# Editing a minibinder against small ubiquitin-related modifier

The target is small ubiquitin-related modifier (SUMO).

Target sequence: MANKKPKEGVKTENNDHINLKVAVQFKIKRHTPLSKLMKAYCERQGLSMRQIRFRFNGQPINETDTPAQLKMEDEDTIDVFQQKTGGVY

Starting binder sequence: DDNELNWFLGPYKEKKDGKKSKYTFNIYDIDSKDKGPIGTVTAEVDENGKITISELKIDDKKVSSKHKKIVEKQAKKAVKKILQ

Here is the predicted structure of the unmutated complex.
Amino acid sequence: MANKKPKEGVKTENNDHINLKVAVQFKIKRHTPLSKLMKAYCERQGLSMRQIRFRFNGQPINETDTPAQLKMEDEDTIDVFQQKTGGVY
Amino acid sequence: DDNELNWFLGPYKEKKDGKKSKYTFNIYDIDSKDKGPIGTVTAEVDENGKITISELKIDDKKVSSKHKKIVEKQAKKAVKKILQ
Repeated sequence: MANKKPKEGVKTENNDHINLKVAVQFKIKRHTPLSKLMKAYCERQGLSMRQIRFRFNGQPINETDTPAQLKMEDEDTIDVFQQKTGGVY
Repeated sequence: DDNELNWFLGPYKEKKDGKKSKYTFNIYDIDSKDKGPIGTVTAEVDENGKITISELKIDDKKVSSKHKKIVEKQAKKAVKKILQ
């Protein structure tokens, strides 16, 4: 069923969705869109943007959001959720 | 700074040796066309739970000393969350 820790480690389940939550440490320039980070993360990890959701403080991250707009501090992380869905975005 | 690097840490790899453990993170350049990591950072946790950075391998020409300190601090923070 669930893996050891929800924070790190990719864990695969055969159900309709996977509730894998990973906190990603990063540093980007304050006015760079977080979509750049999200796209790079998916590309480096071999994941589809359709299978992945990104949140900060529990809220979805919009494509044009920047660290400045979200008032992120240097050590803030984003949460990456991996789920399988045939539905909307 | 003019050339501030945009980066993130990938998933960690853990190695345990008794009551001690190591956590190694790949470092990725967000702007690079090369999908591979640009370096690694390793944190060690001793038997008392003390976290130290034992290794930071990264190209000195791409990362300032201030940035190296940030990477180390964030790797320690990541390990603290793992140990919770």

Every structure and outcome here is a computed view of the interface, and none comes from an experiment.

## 1. Phe8→Glu

In the starting design, Phe8 sits on the binder's first strand and nestles among the target's Val24, Phe26, Leu37, Ala40, Tyr41 and Arg44. Replacing it with glutamate is predicted to be severely damaging, and the starting design is kept. The variant cannot be placed reliably on the target, probably because a carboxylate is costly to bury in the mostly hydrophobic groove that the ring fills.

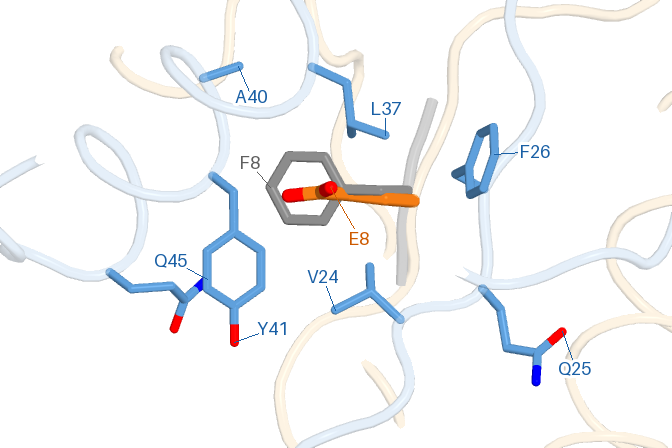
Phe8→Glu laid onto the earlier pose, with the old side chain gray, the new one orange, and target residues including Phe26, Leu37 and Tyr41 blue. The close-ups each come from a single predicted structure, whose polar contacts are dashed; the discussion ignores those that don't recur across predictions.

## 2. Asp34→Glu

This edit lengthens a binder loop residue that only grazes the target's Arg44. It is predicted to be tolerated without benefit, so it is left behind. Glu34 makes a backbone hydrogen bond to Arg44, while the binder's Gln74 trades its hydrogen bond to target Gln25 for one to the backbone of target Asp74. Keeping the same charge at the rim seems to change little.

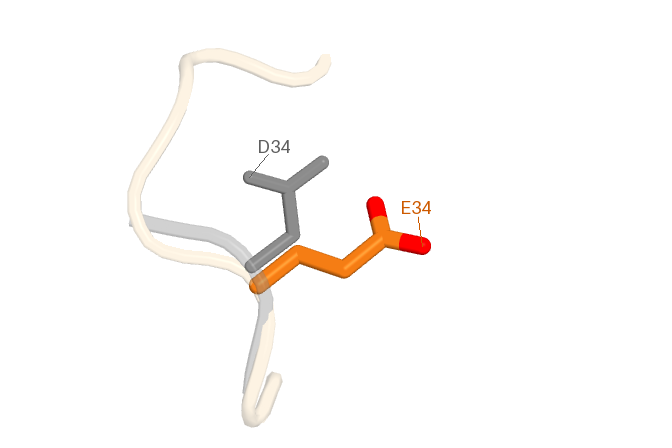
Asp34→Glu, with no target residue near enough to be drawn.

## 3. Tyr12→Asn/Asp31→Ser

Both edits fall in binder loops, where Tyr12 brushes the target's Glu8 and Asp31 forms a salt bridge with the target's Lys36. Together they are expected to hurt badly, and neither is kept. No dependable binding mode emerges. The lost charge pair is a plausible cause, but the tyrosine may also support the binder's own fold, and the effects cannot be separated.

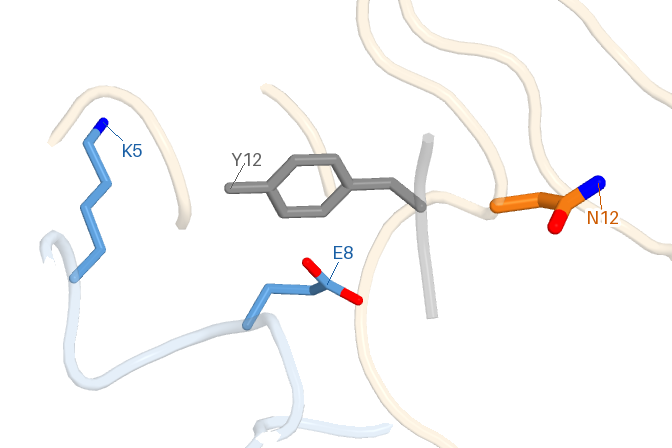
Tyr12→Asn laid onto the earlier pose, near target Lys5 and Glu8.

## 4. Glu4→Asp/Phe8→His

The binder's Glu4, in the N-terminal loop, forms a salt bridge with target Lys27 and rests against Lys29, while Phe8 fills the groove. This variant is expected to be a far weaker binder than the starting design, which stays in place. Its position on the target is uncertain. Histidine is aromatic but smaller and more polar than phenylalanine, so it is the likelier culprit given variant 1, though Asp4 may contribute.

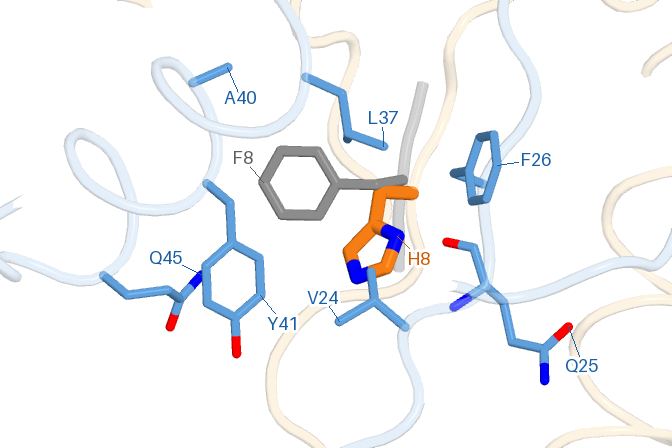
Phe8→His laid onto the earlier pose, among target Val24, Phe26, Leu37, Ala40 and Tyr41.

## 5. Lys35→Arg/Lys73→Leu

Lys35, in a binder loop, lies just within reach of the target's Glu43 and Arg44. Lys73, on the binder's helix, forms a salt bridge with target Glu75. The pair of edits is predicted to be neutral and is not adopted. Arg35 hydrogen-bonds to the Glu43 backbone and leans on Arg44, whereas Leu73 has no lasting target contact and binder Gln74 loses its hydrogen bond to target Gln25. The gains and losses may cancel.

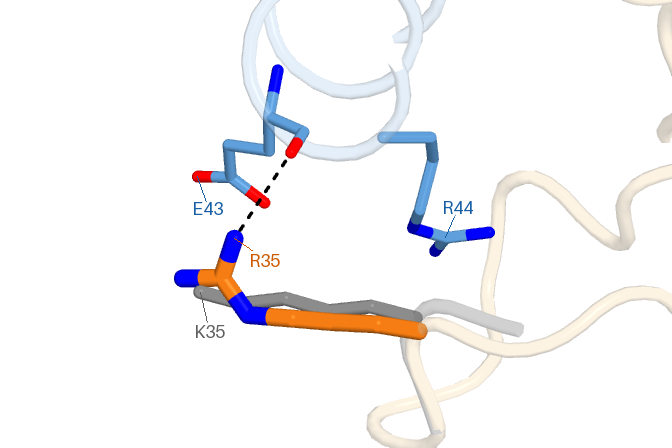
Lys35→Arg beside target Glu43 and Arg44.

## 6. Asn3→Asp/Gln74→Arg

The binder's Asn3 is a loop residue with no consistent target contact. Its Gln74, on the helix, lies against target Gln25 and Glu75 and hydrogen-bonds to Gln25 and the Phe26 backbone. These edits are expected to help, and the variant becomes the best design so far.

Arg74 keeps the glutamine's contacts and adds hydrogen bonds to the backbone of the target's Asp74, Glu75 and Asp76. A long, positive side chain rich in donors suits the carbonyls of this acidic loop. Asp3 still has no steady partner on the target, so arginine is the more likely source of the gain, although it is not tested alone.

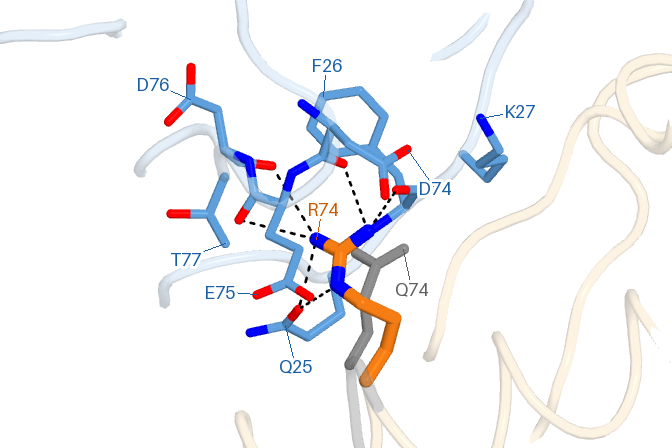
Gln74→Arg with target Gln25, Phe26, Asp74, Glu75 and Asp76.

## 7. Pro11→Thr/Lys73→His

Pro11, in the loop after the binder's first strand, touches target Gln45, and the binder's Lys73 pairs with target Glu75. Changing both is predicted to be highly damaging, so the best design so far stands. There is no trustworthy complex to inspect. Since variant 5 gives up Lys73 at no net cost, suspicion leans toward threonine, which may shape the loop differently or pack less well than proline.

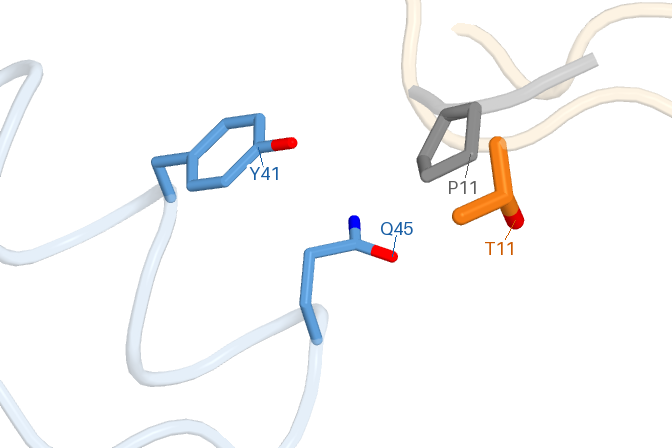
Pro11→Thr laid onto the earlier pose, next to target Tyr41 and Gln45.

## 8. Asn6→Phe/Leu9→Lys

The binder's Asn6, just before the first strand, contacts target Ile28 and hydrogen-bonds to the Lys29 backbone. Leu9, on that strand, pairs backbone to backbone with target Gln25 and also packs against it. The result is expected to be a much weaker binder and is discarded. It finds no convincing docking position. A bulky ring at position 6 or a new charge at position 9 could each disturb the strand pairing.

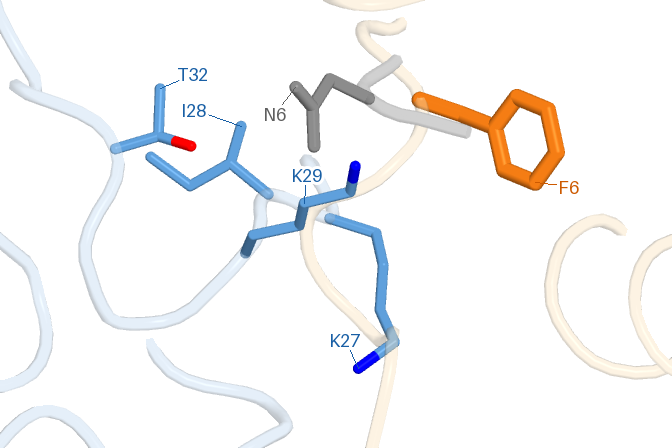
Asn6→Phe laid onto the earlier pose, by target Lys27, Ile28, Lys29 and Thr32.

## 9. Asn6→Val/Arg74→Gln

Here valine replaces the binder's Asn6, which meets target Ile28 and Lys29, and Arg74, which grips the target's acidic loop, reverts to glutamine. The combination is expected to hurt greatly and is dropped. The modelled placement is unreliable. Losing the arginine's hydrogen bonds probably matters, but the starting design docks with Gln74, so the β-branched valine may also fit this loop poorly.

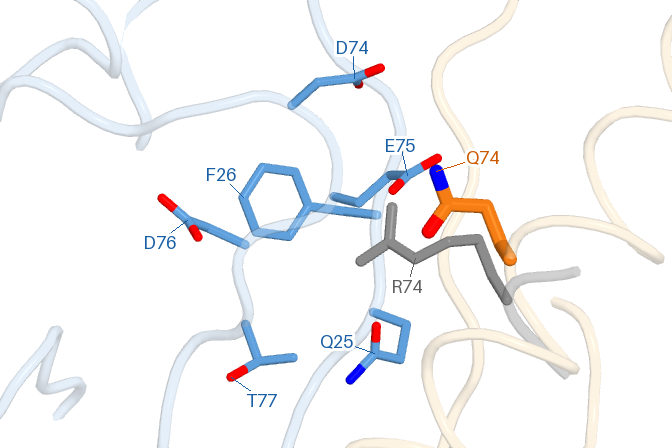
Arg74→Gln with target Gln25, Phe26 and the stretch from Asp74 to Thr77.

## 10. Phe8→His/Ile30→Gly

The binder's Phe8 occupies the groove, and its loop residue Ile30 covers Lys36, Leu37 and Ala40 on the adjoining target helix. Editing both is predicted to be very damaging, and neither edit carries forward. No clear bound arrangement remains. Glycine removes a side chain and histidine adds polarity, which together probably dismantle the hydrophobic centre of the interface.

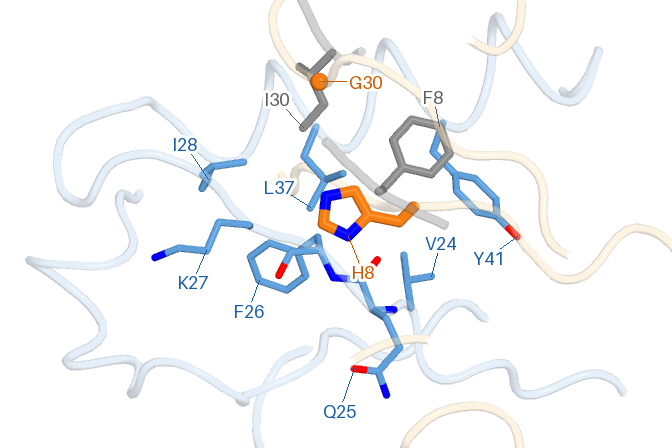
Phe8→His/Ile30→Gly laid onto the earlier pose, with target Val24, Phe26, Ile28, Leu37 and Tyr41.

## 11. Glu4→Asp/Pro11→Met

In the best design so far, Glu4 only skims target Lys29, and Pro11 sits against target Gln45. These edits are predicted to be tolerated, with no advantage, and are not retained.

Asp4 packs against Lys29 and makes a backbone hydrogen bond to it. Met11 does the same with Gln45 and also reaches target Leu47. The binder shifts, however, so that its Phe8 loses target Val24 and its Lys77 loses target Glu75, perhaps offsetting the gains. Proline is evidently not essential at position 11, and the tolerance of Asp4 points further toward His8 as the problem in variant 4.

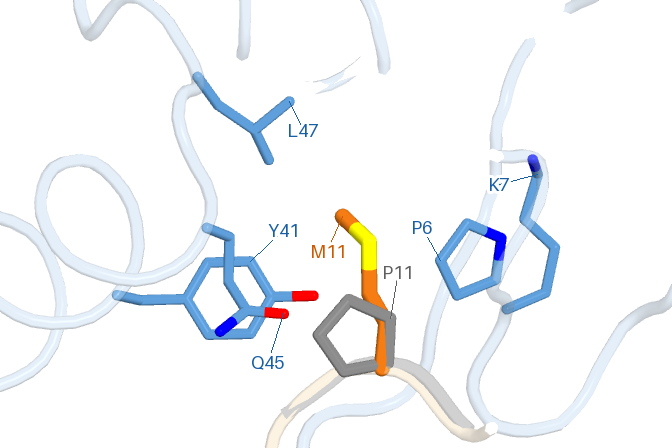
Pro11→Met with the old binder laid onto the new pose, near target Tyr41, Gln45 and Leu47.

## 12. Leu9→Lys

The binder's Leu9, the strand partner of target Gln25, now changes alone. Lysine is expected to hurt severely, so leucine stays. The variant has no credible pose, and this edit alone could account for variant 8. Lysine can make the same backbone hydrogen bond, so the cause is presumably its side chain, through lost hydrophobic packing or a badly placed charge.

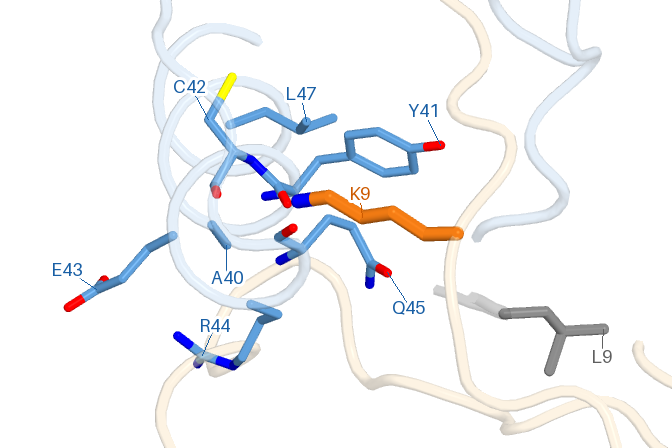
Leu9→Lys laid onto the earlier pose, with target residues including Tyr41, Arg44, Gln45 and Leu47.

## 13. Asn6→Glu

The binder's Asn6 touches target Ile28 and hydrogen-bonds to the Lys29 backbone. With glutamate here, the design is expected to be a stronger binder, and it takes over as the best design so far.

Glu6 preserves those contacts, packs against target Lys29 and Thr32, hydrogen-bonds to Thr32 and forms a salt bridge with Lys36. Its extra reach and negative charge appear to suit this basic patch, even though binder Lys77 no longer packs against target Glu75.

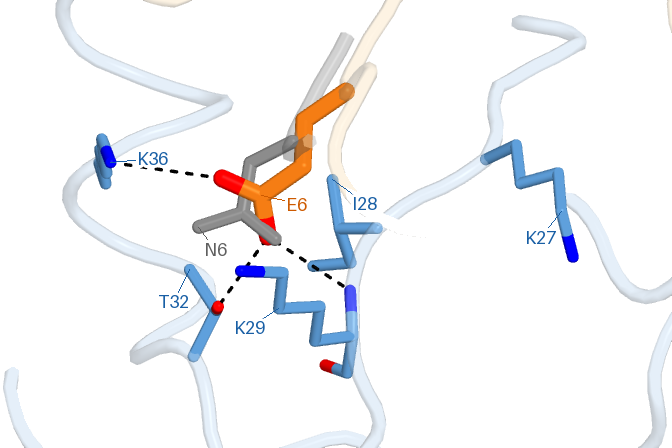
Asn6→Glu among target Ile28, Lys29, Thr32 and Lys36.

## 14. Glu4→Asp/Glu6→Ala

The binder's Glu4 rests on target Lys29, while its Glu6 spans target Ile28, Lys29, Thr32 and Lys36. Shortening both is predicted to make little difference, and the glutamates remain in the best design so far. Ala6 retains only the Ile28 contact, and Asp4 gains a salt bridge with Lys29. That bridge may compensate, or the polar contacts of Glu6 may matter less than they appear to.

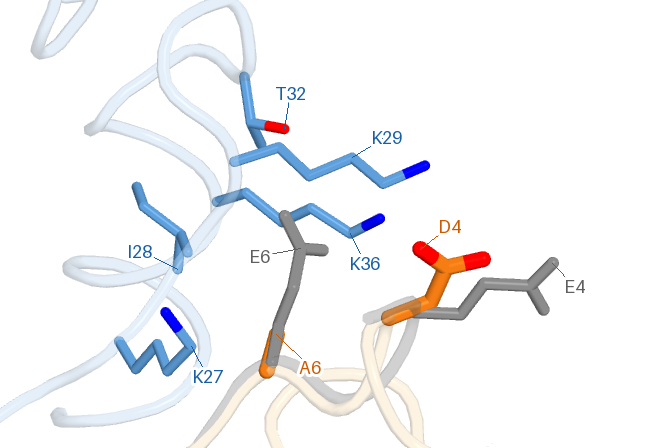
Glu4→Asp/Glu6→Ala with target Lys27, Ile28, Lys29, Thr32 and Lys36.

## 15. Glu4→Asn/His67→Asn

The binder's Glu4 lies against target Lys29, and His67, on the binder's helix, against target Lys27. Placing asparagine at both is predicted to be advantageous, giving a new best design so far. Asn4 keeps the packing and adds a hydrogen bond to Lys29, while Asn67 hardly reaches Lys27. The new bond may help, as may the extra room around Lys27, but neither edit can be credited alone.

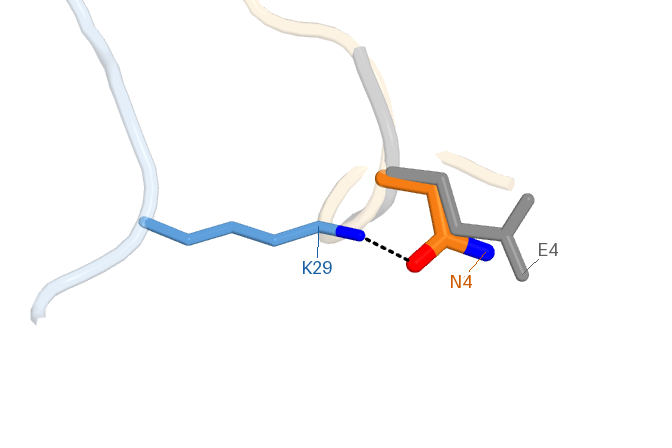
Glu4→Asn beside target Lys29.

## 16. Lys73→Arg/Lys81→Tyr

Along the binder's helix, Lys73 forms a salt bridge with target Glu75 and Lys81 hydrogen-bonds to target Thr77. These replacements are predicted to be strongly damaging, so both lysines stay.

Arg73 holds no steady target contact, and Tyr81 makes only glancing ones. The binder's Trp7, Leu9 and Ile70 also lose their packing against target Phe26, Gln25 and Lys27, respectively. Although binder Pro11 now reaches target Tyr41 and binder Arg74 reaches Lys27, the pattern suggests that disturbing the helix loosens the neighbouring strand as well.

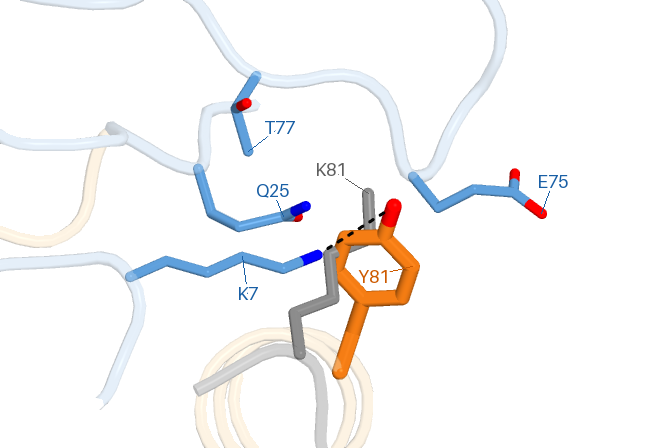
Lys81→Tyr with the old binder laid onto the new pose, near target Gln25, Glu75 and Thr77.

## 17. Leu5→Met/Lys35→Pro

Both are binder loop positions: Leu5 lightly brushes target Lys27, and Lys35 lies against target Glu43. The edits are expected neither to help nor to hurt, and they are not taken up. Met5 is as marginal as the leucine, and Pro35 has only a faint contact with target Arg44. Both sites seem peripheral enough to accept these changes.

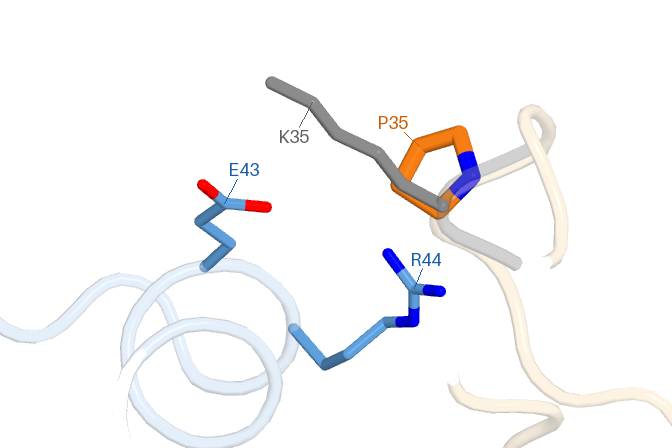
Lys35→Pro near target Glu43 and Arg44.

## The final design

The best design overall is variant 15, which carries Asn3→Asp/Glu4→Asn/Asn6→Glu/His67→Asn/Gln74→Arg. It is expected to be a far stronger binder than the starting design, and its interface is predicted with confidence.

Final binder sequence: DDDNLEWFLGPYKEKKDGKKSKYTFNIYDIDSKDKGPIGTVTAEVDENGKITISELKIDDKKVSSKNKKIVEKRAKKAVKKILQ

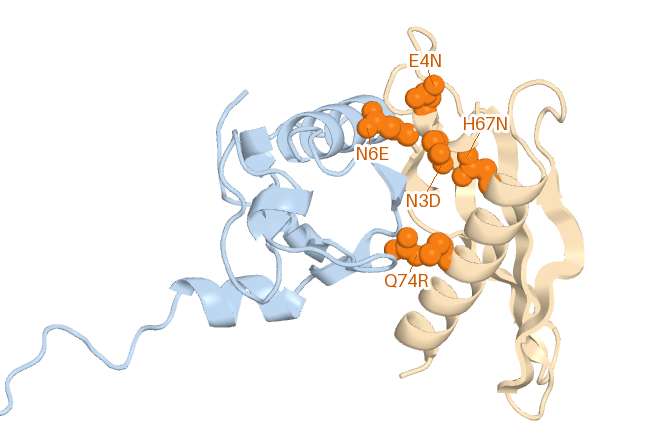
The whole final complex, with the target pale blue, the binder pale orange and the side chains that differ from the start as orange spheres.

## What this target wants from a binder

The predictions favor a binder strand that pairs with the target's backbone, through Trp7 to target Lys27 and Leu9 to target Gln25. Between them, position 8 is best served by a large nonpolar ring in the groove lined by target Phe26, Leu37 and Tyr41, with the binder's hydrophobic Ile30 alongside.

Around this core, they favor polar groups matched to the local surface. On one side, the binder's Asn4 hydrogen-bonds to target Lys29, and its acidic Glu6 and Asp31 pair with target Lys36, although Asp4 with Ala6 does about as well as glutamate at both. On the other, a basic binder helix offers Arg74 to the backbone of the target's acidic loop, Lys73 and Lys77 to target Glu75, and Lys81 to target Thr77.

The clearest things to avoid are glutamate at binder position 8 and lysine at position 9, each predicted to be very damaging alone. His8, Val6, Thr11, Gly30, Ser31 and Tyr81 are also suspect, but appear only alongside other edits. The changes tried at binder positions 5, 34 and 35 are predicted to be tolerated without offering any gain.